# Designing a minibinder against a Clostridium YukD superfamily protein

The target is a YukD superfamily protein from Clostridium.

Target sequence: MEKAVVIVKIEGTEEEYELEIPIDITVKEICAALNKALKFEDRDIKVSGYYIKTENPIGFLKGNDVLKKYGIANGSTIILI

Starting binder: QSLLERYIKLALKIMRRRLRQILSGDELKDVDDNIDVDVDEDDDVYTIYIVVNLPEGPFILFKFVVNKSTGEIELEVFFFRILRPRRRSQ

Here is the predicted structure of the unmutated complex.
């Protein structure tokens, strides 16, 4: 499967989104897309753009890591940090 | 006009052509007001990210990698769908 339904959280905020995302994408690519789509700069939200934490499975991923290679699937949580 | 500006204009043209194949006429009307462009550069490539974030539709990432030496362009398109809008937590 090349897409998954995930929960996206932004560390340091109360925000939570349910998204269908591609999983054949790198961490820095998804961070770039979410930063623009969710208007982080307009809302003074500072995230690294290069690192994420995950749940289901628990993990810490870096910019060039491809999500599907690290077990991100339906029901995973991605935490922007 | 710089070389990067020419590639950004070309990327936008390619993106609009692709969007005409994907989006409805109503969605297309919102595109020009909802585009964000970001560029990364290293010694070898420009990487041009174009994010289209439609108010009630999908958001789409266009990734263009332009080889500075050859002018070759690779394109990847990534689709995101918001299933549940932002929730305020309790």

All structures and binding effects described here are computed, and none was measured in an experiment.

## The binder's sheet: strands 3 and 4

Round 1: What happens when F80, on the binder's fourth strand, becomes methionine (F80M)?

Prediction: The modelled interaction gets much weaker, and the starting design remains the lead. F80 rests on target I21, P22, I30 and A33, a hydrophobic patch between a strand and a helix. With methionine, no reliable complex emerges, suggesting that a flexible chain is a poor substitute for the flat ring.

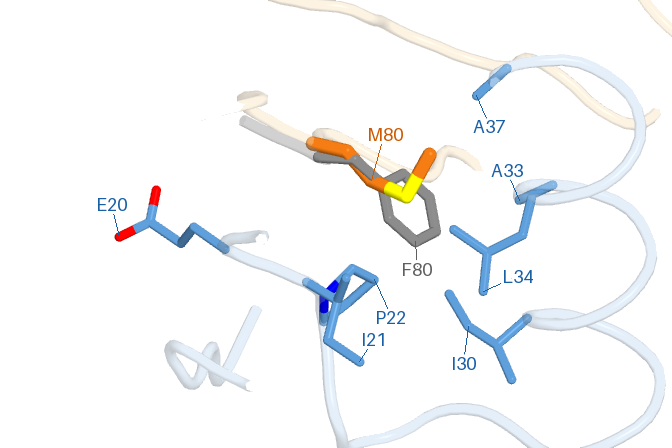
F80M near target I21, P22, I30 and A33, with the old side chain gray, the new one orange and target residues blue. Here and below, any dashes link polar atoms that lie close in one sampled model; the description keeps to bonds found in a majority of the models.

Round 2: What does R84Q do, farther along the same strand?

Prediction: The swap is predicted to be strongly deleterious and is dropped. R84 lies against target E18, forming both a backbone hydrogen bond and a salt bridge with it. The variant has no dependable pose. Glutamine could still offer the backbone bond, so the missing charge is a likely cause.

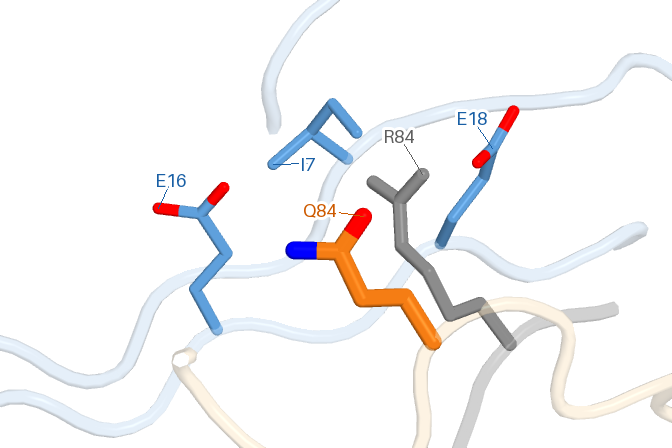
R84Q beside target E16 and E18.

Round 3: How does L61M, on the binder's third strand, fare?

Prediction: It comes out far ahead and becomes the current lead. Like leucine, methionine sits against E29 and A33 of the target helix. Elsewhere, binder D40 gains a salt bridge to target K28 and binder F80 reaches target I25, while binder R81 loses its salt bridge to target E20. The unbranched side chain may let the sheet settle better against the helix.

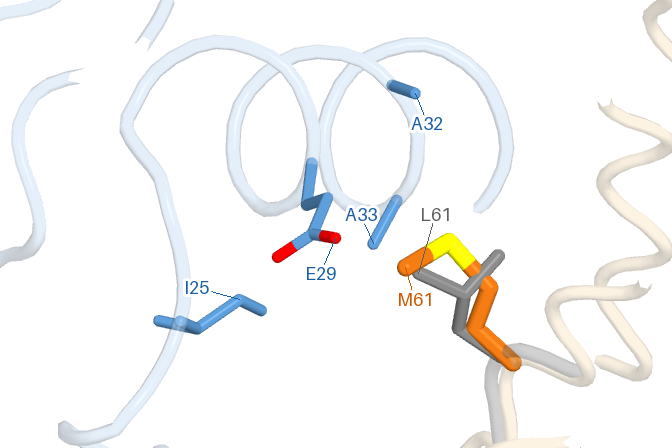
L61M with target I25, E29, A32 and A33.

Round 4: What if the binder's F80 gains a hydroxyl group, as F80Y?

Prediction: The modelled interaction is much weaker, so phenylalanine stays. In the current lead its ring touches target I21, P22, I25, I30 and A33, whereas the tyrosine variant cannot be placed with confidence. This nonpolar site may offer neither room nor a partner for a hydroxyl.

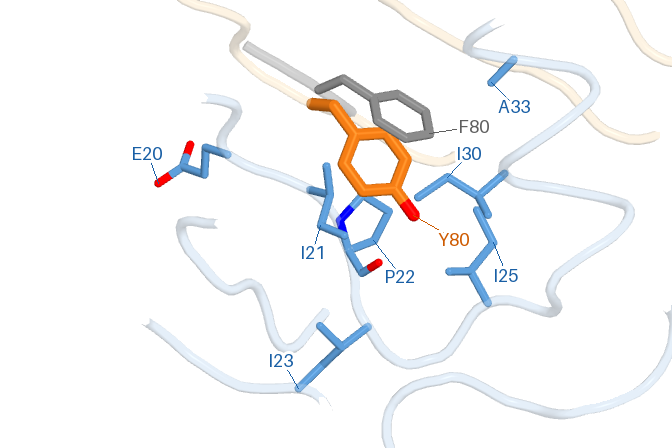
F80Y overlaid on the earlier design's pose, among target I21, P22, I25, I30 and A33.

Round 5: What follows from E76R, a charge reversal on the binder's fourth strand?

Prediction: It is predicted to be beneficial and joins L61M in the current lead. E76 sat near the like charge of target E29. Arginine instead forms a salt bridge with target D24 and a hydrogen bond to its backbone, apparently trading repulsion for attraction. The gain comes despite binder R86 losing its packing against target E15 and Y17.

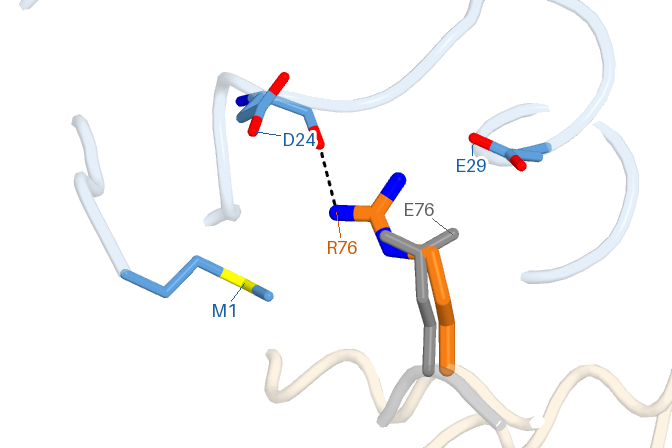
E76R near target M1, D24 and E29.

Round 6: How does F80M behave in a binder carrying M61 and R76?

Prediction: It falls far behind and is discarded. This time a pose is available: methionine keeps target I21 and A33 and adds L34, but gives up P22, I25 and I30. Contacts around target K36 also rearrange. Methionine seems unable to cover the patch as broadly as the ring does.

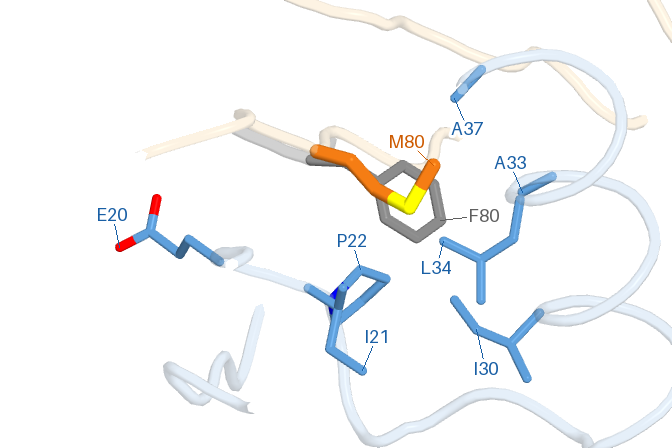
F80M with target I21, P22, I30, A33 and L34.

## The binder's tail and the target's acidic surface

Round 7: What is the effect of R88P in the binder's C-terminal tail?

Prediction: The swap is predicted to be neutral and is not kept. R88 only grazes target E14, and proline makes no lasting contact. Nearby, binder R86 regains target Y17 and binder R87 forms a salt bridge with target E16, without net benefit. The arginine at 88 appears to contribute little.

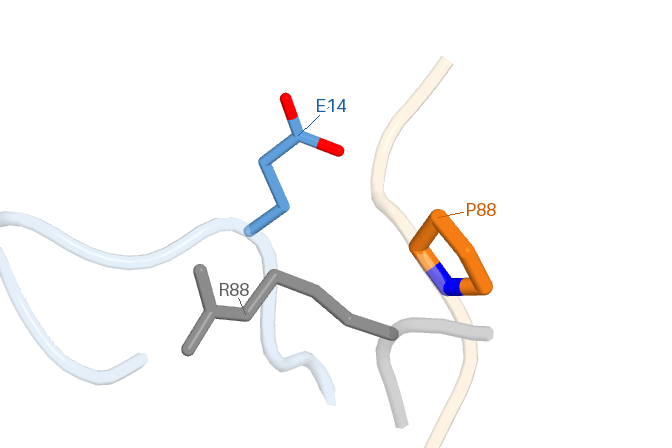
R88P near target E14, with the old binder overlaid on the new pose.

Round 8: What happens with R76Q, which puts an uncharged polar residue at binder position 76?

Prediction: The modelled interaction weakens sharply, and R76 stays. Both links to target D24 disappear, leaving glutamine without a stable partner, and binder Y49 loses contact with target A32. Simply avoiding a negative charge here does not seem to be enough.

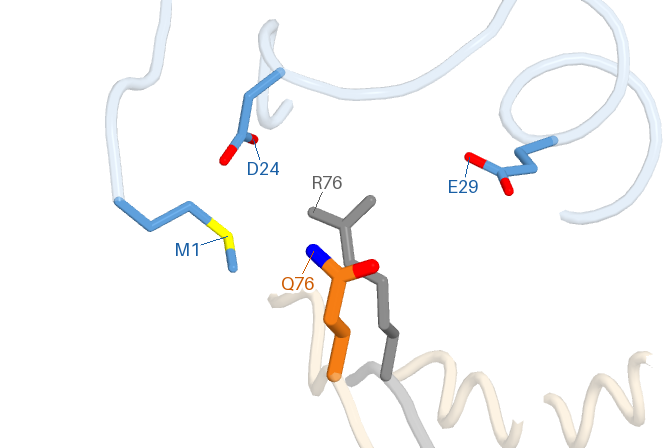
R76Q near target M1, D24 and E29.

Round 9: And what about R76K at the same position?

Prediction: Lysine also comes out far behind the current lead. It keeps the hydrogen bond to the backbone of target D24 but not the salt bridge, and the binder loses some packing against target A32, L34 and A37. Arginine's broad guanidinium group may engage backbone and carboxylate together in a way that lysine's single amine does not.

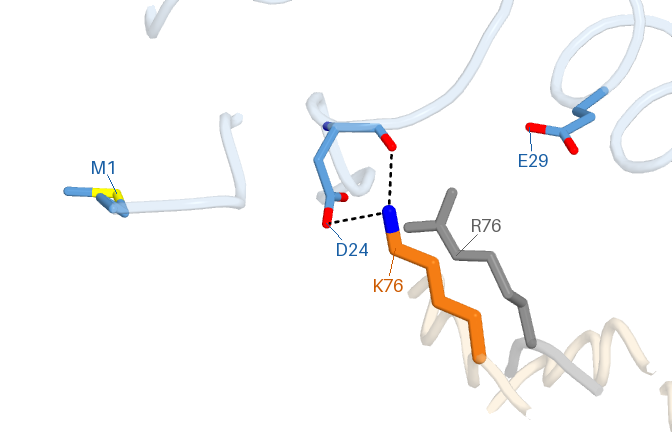
R76K near target M1, D24 and E29.

Round 10: Does E74R, another charge reversal on the binder's fourth strand, change anything?

Prediction: The modelled interaction is about as strong as before, so E74 remains. Neither side chain holds a contact with the target. Added positive charge probably needs an acidic partner within reach to matter.

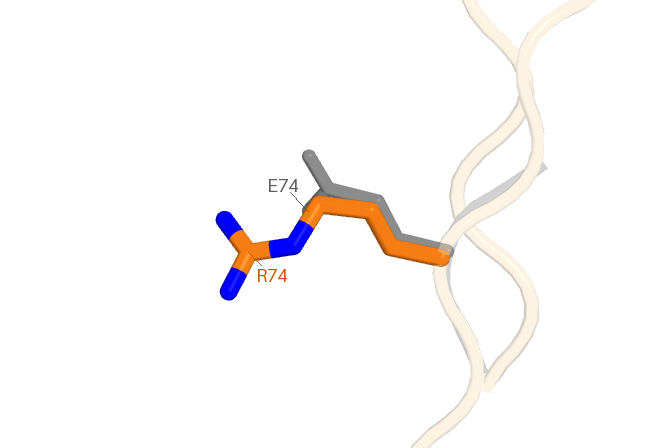
Close-up of E74R, with no target residue near enough to draw.

## The target's helix and the patch beside it

Round 11: How does V51R, on the binder's second strand, turn out?

Prediction: It is predicted to be highly deleterious and is set aside. V51 packs against K36 of the target helix, while the arginine variant yields no trustworthy pose. A long, positive side chain could both crowd the helix and repel that lysine.

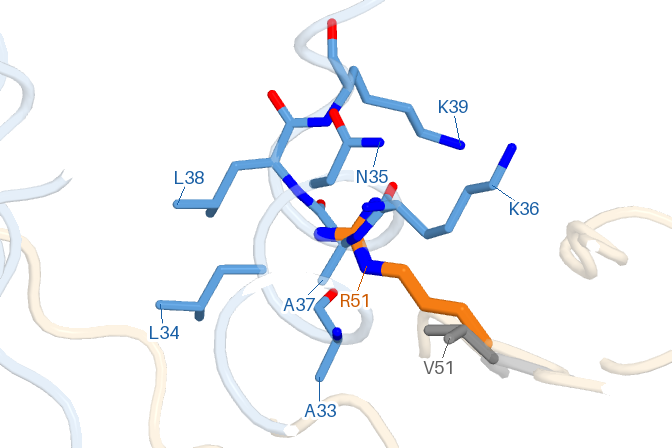
V51R overlaid on the earlier design's pose, near target A33, K36, A37 and K39.

Round 12: What does F80D do to the binder?

Prediction: The modelled interaction becomes far weaker, leaving the current lead unchanged. No convincing complex is found. Aspartate is too short to span the patch from target I21 to A33 as F80 does, and burying its charge there would probably be costly.

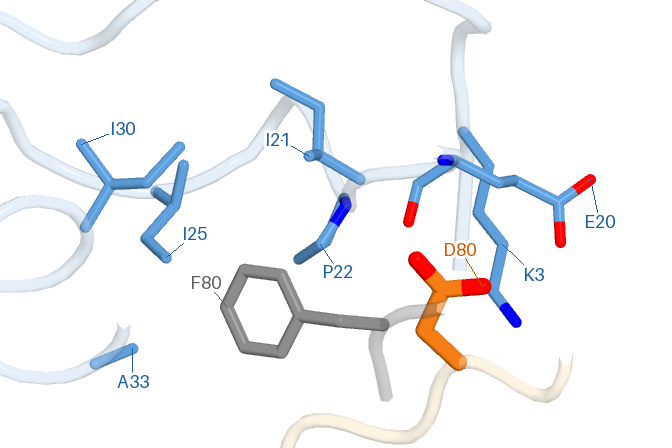
F80D overlaid on the earlier design's pose, among target I21, P22, I25, I30 and A33.

Round 13: How does F80Y fare with R76 now in the binder?

Prediction: It lands far behind, and F80 is retained. The binder shifts on the target, and Y80 makes a backbone hydrogen bond with target E20 in place of the hydrophobic packing. Binder R76 finds target E29, but binder D40 loses its salt bridge to target K28. The shift fits the idea that the patch does not accommodate the hydroxyl.

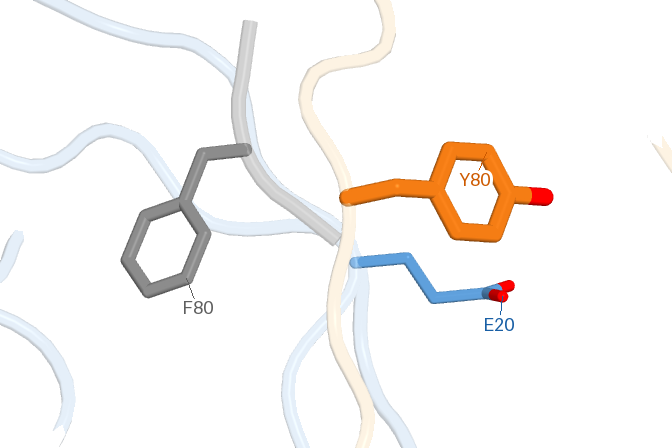
F80Y beside target E20, with the old binder overlaid on the new pose.

Round 14: What comes of F78M, two positions away on the same binder strand?

Prediction: A large loss in modelled binding rules it out. Methionine keeps the ring's partners, target P22 and I25, and adds target M1. However, packing against target A32 and K36 is reduced, and the salt bridge from binder D36 to target K39 goes. The rigid ring may help hold the sheet in position, so touching more residues need not mean a better fit.

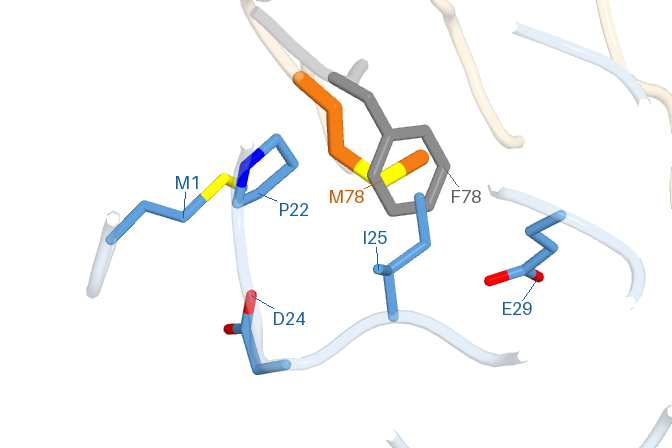
F78M with target M1, P22 and I25.

## Loops and margins of the interface

Round 15: What is the result of D30G in a binder loop?

Prediction: It comes out ahead and is carried into the current lead. Neither aspartate nor glycine has a persistent target contact here. In the tail, binder R86 again packs against target E15 and Y17, and it replaces binder R87 as the positive charge near target R43. Glycine may relax the loop, but the contacts do not clearly explain the gain.

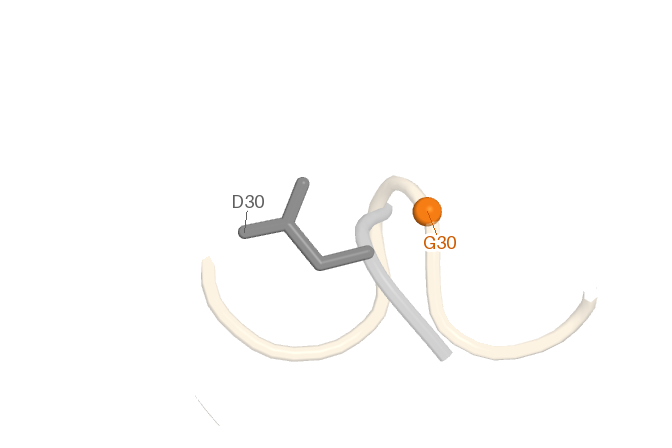
Close-up of D30G, with no target residue in drawing range.

Round 16: How does R88P behave in the binder that includes G30?

Prediction: The effect is neutral, and R88 stays. Arginine now packs against target E14, which proline only brushes. That contact appears to be worth little.

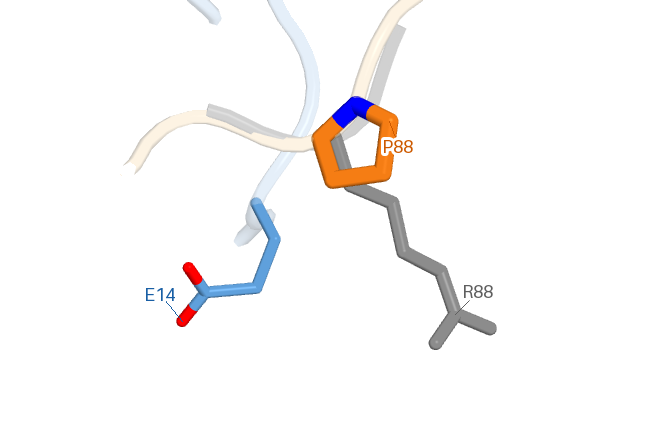
R88P beside target E14.

Round 17: What does the neighbouring tail swap, S89L, bring?

Prediction: Modelled binding is essentially unchanged, so serine is kept. Leucine preserves the backbone-to-backbone hydrogen bond with target E14, loses serine's additional bond to that backbone, and packs against target E14 and E16. The lost bond and the new packing may roughly cancel.

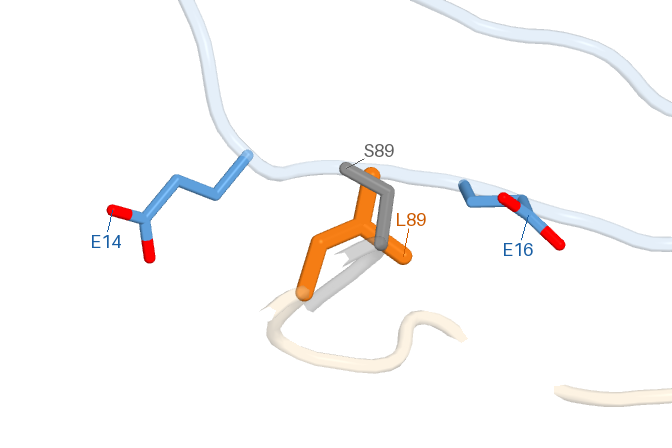
S89L with target E14 and E16.

Round 18: What happens with V77F, between the binder's R76 and F78?

Prediction: The swap is predicted to be deleterious and is not adopted. Valine and phenylalanine both make only glancing contact with target M1, so the contacts leave the loss unexplained. Because side chains alternate along a strand, the ring may point into the binder and disturb its own packing.

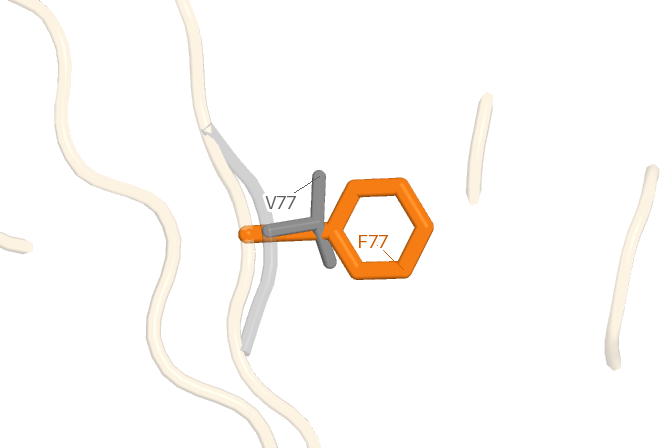
Close-up of V77F, with no target residue close enough to show.

Round 19: Does S24N, in a binder loop, make a difference?

Prediction: It finishes level with the current lead, which stands. Neither serine nor asparagine engages the target consistently, as might be expected of a tolerant position outside the interface.

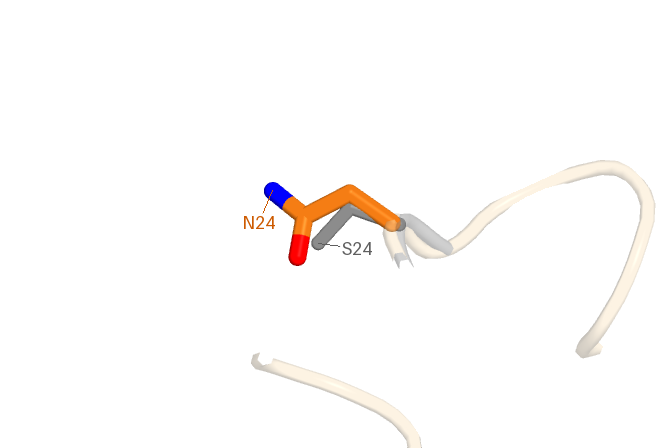
Close-up of S24N, with no target residue drawn nearby.

## What this target wants from a binder

The best design carries L61M, E76R and D30G. It comes out far ahead of the starting binder in the prediction, with a confidently modelled interface.

Final binder: QSLLERYIKLALKIMRRRLRQILSGDELKGVDDNIDVDVDEDDDVYTIYIVVNLPEGPFIMFKFVVNKSTGEIELRVFFFRILRPRRRSQ

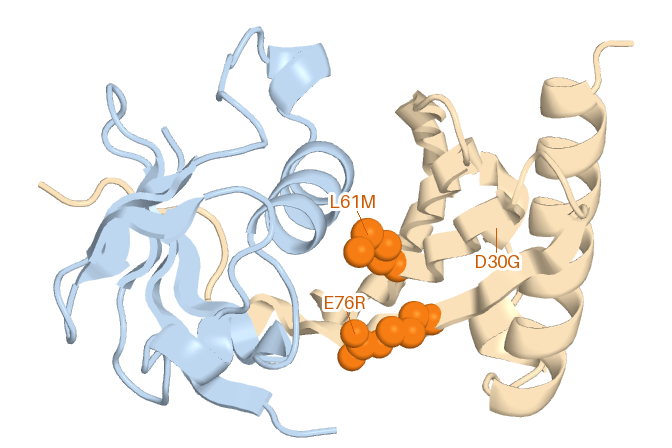
The whole final complex, with the target pale blue, the binder pale orange and side chains that differ from the start as orange spheres.

The predictions favor a binder sheet that lays hydrophobic side chains across the target helix and the patch beside it. Phenylalanine suits binder position 80, over target I21, P22, I25, I30 and A33, and position 78, over target P22 and I25. Methionine is preferred to leucine at binder position 61, facing target E29, A32 and A33. Binder Y49, V51 and F59 extend this surface, though of these only V51 was varied.

Around that core, the predictions favor arginines with specific acidic partners: binder R76 with target D24, and binder R84 with target E18. Binder R81, L83, R84, R87 and S89 make backbone hydrogen bonds along the target's E14 to E20 stretch. Salt bridges from binder D36, D40, K63 and R86 to target K39, K28, E29 and E15, respectively, are also modelled but were not tested by swaps. Glycine is favored at binder position 30 for unclear reasons, while positions 24, 74, 88 and 89 tolerate the swaps tried.

In the binder, the predictions argue against methionine, tyrosine or aspartate at 80, methionine at 78, glutamate, glutamine or lysine at 76, glutamine at 84, arginine at 51 and phenylalanine at 77.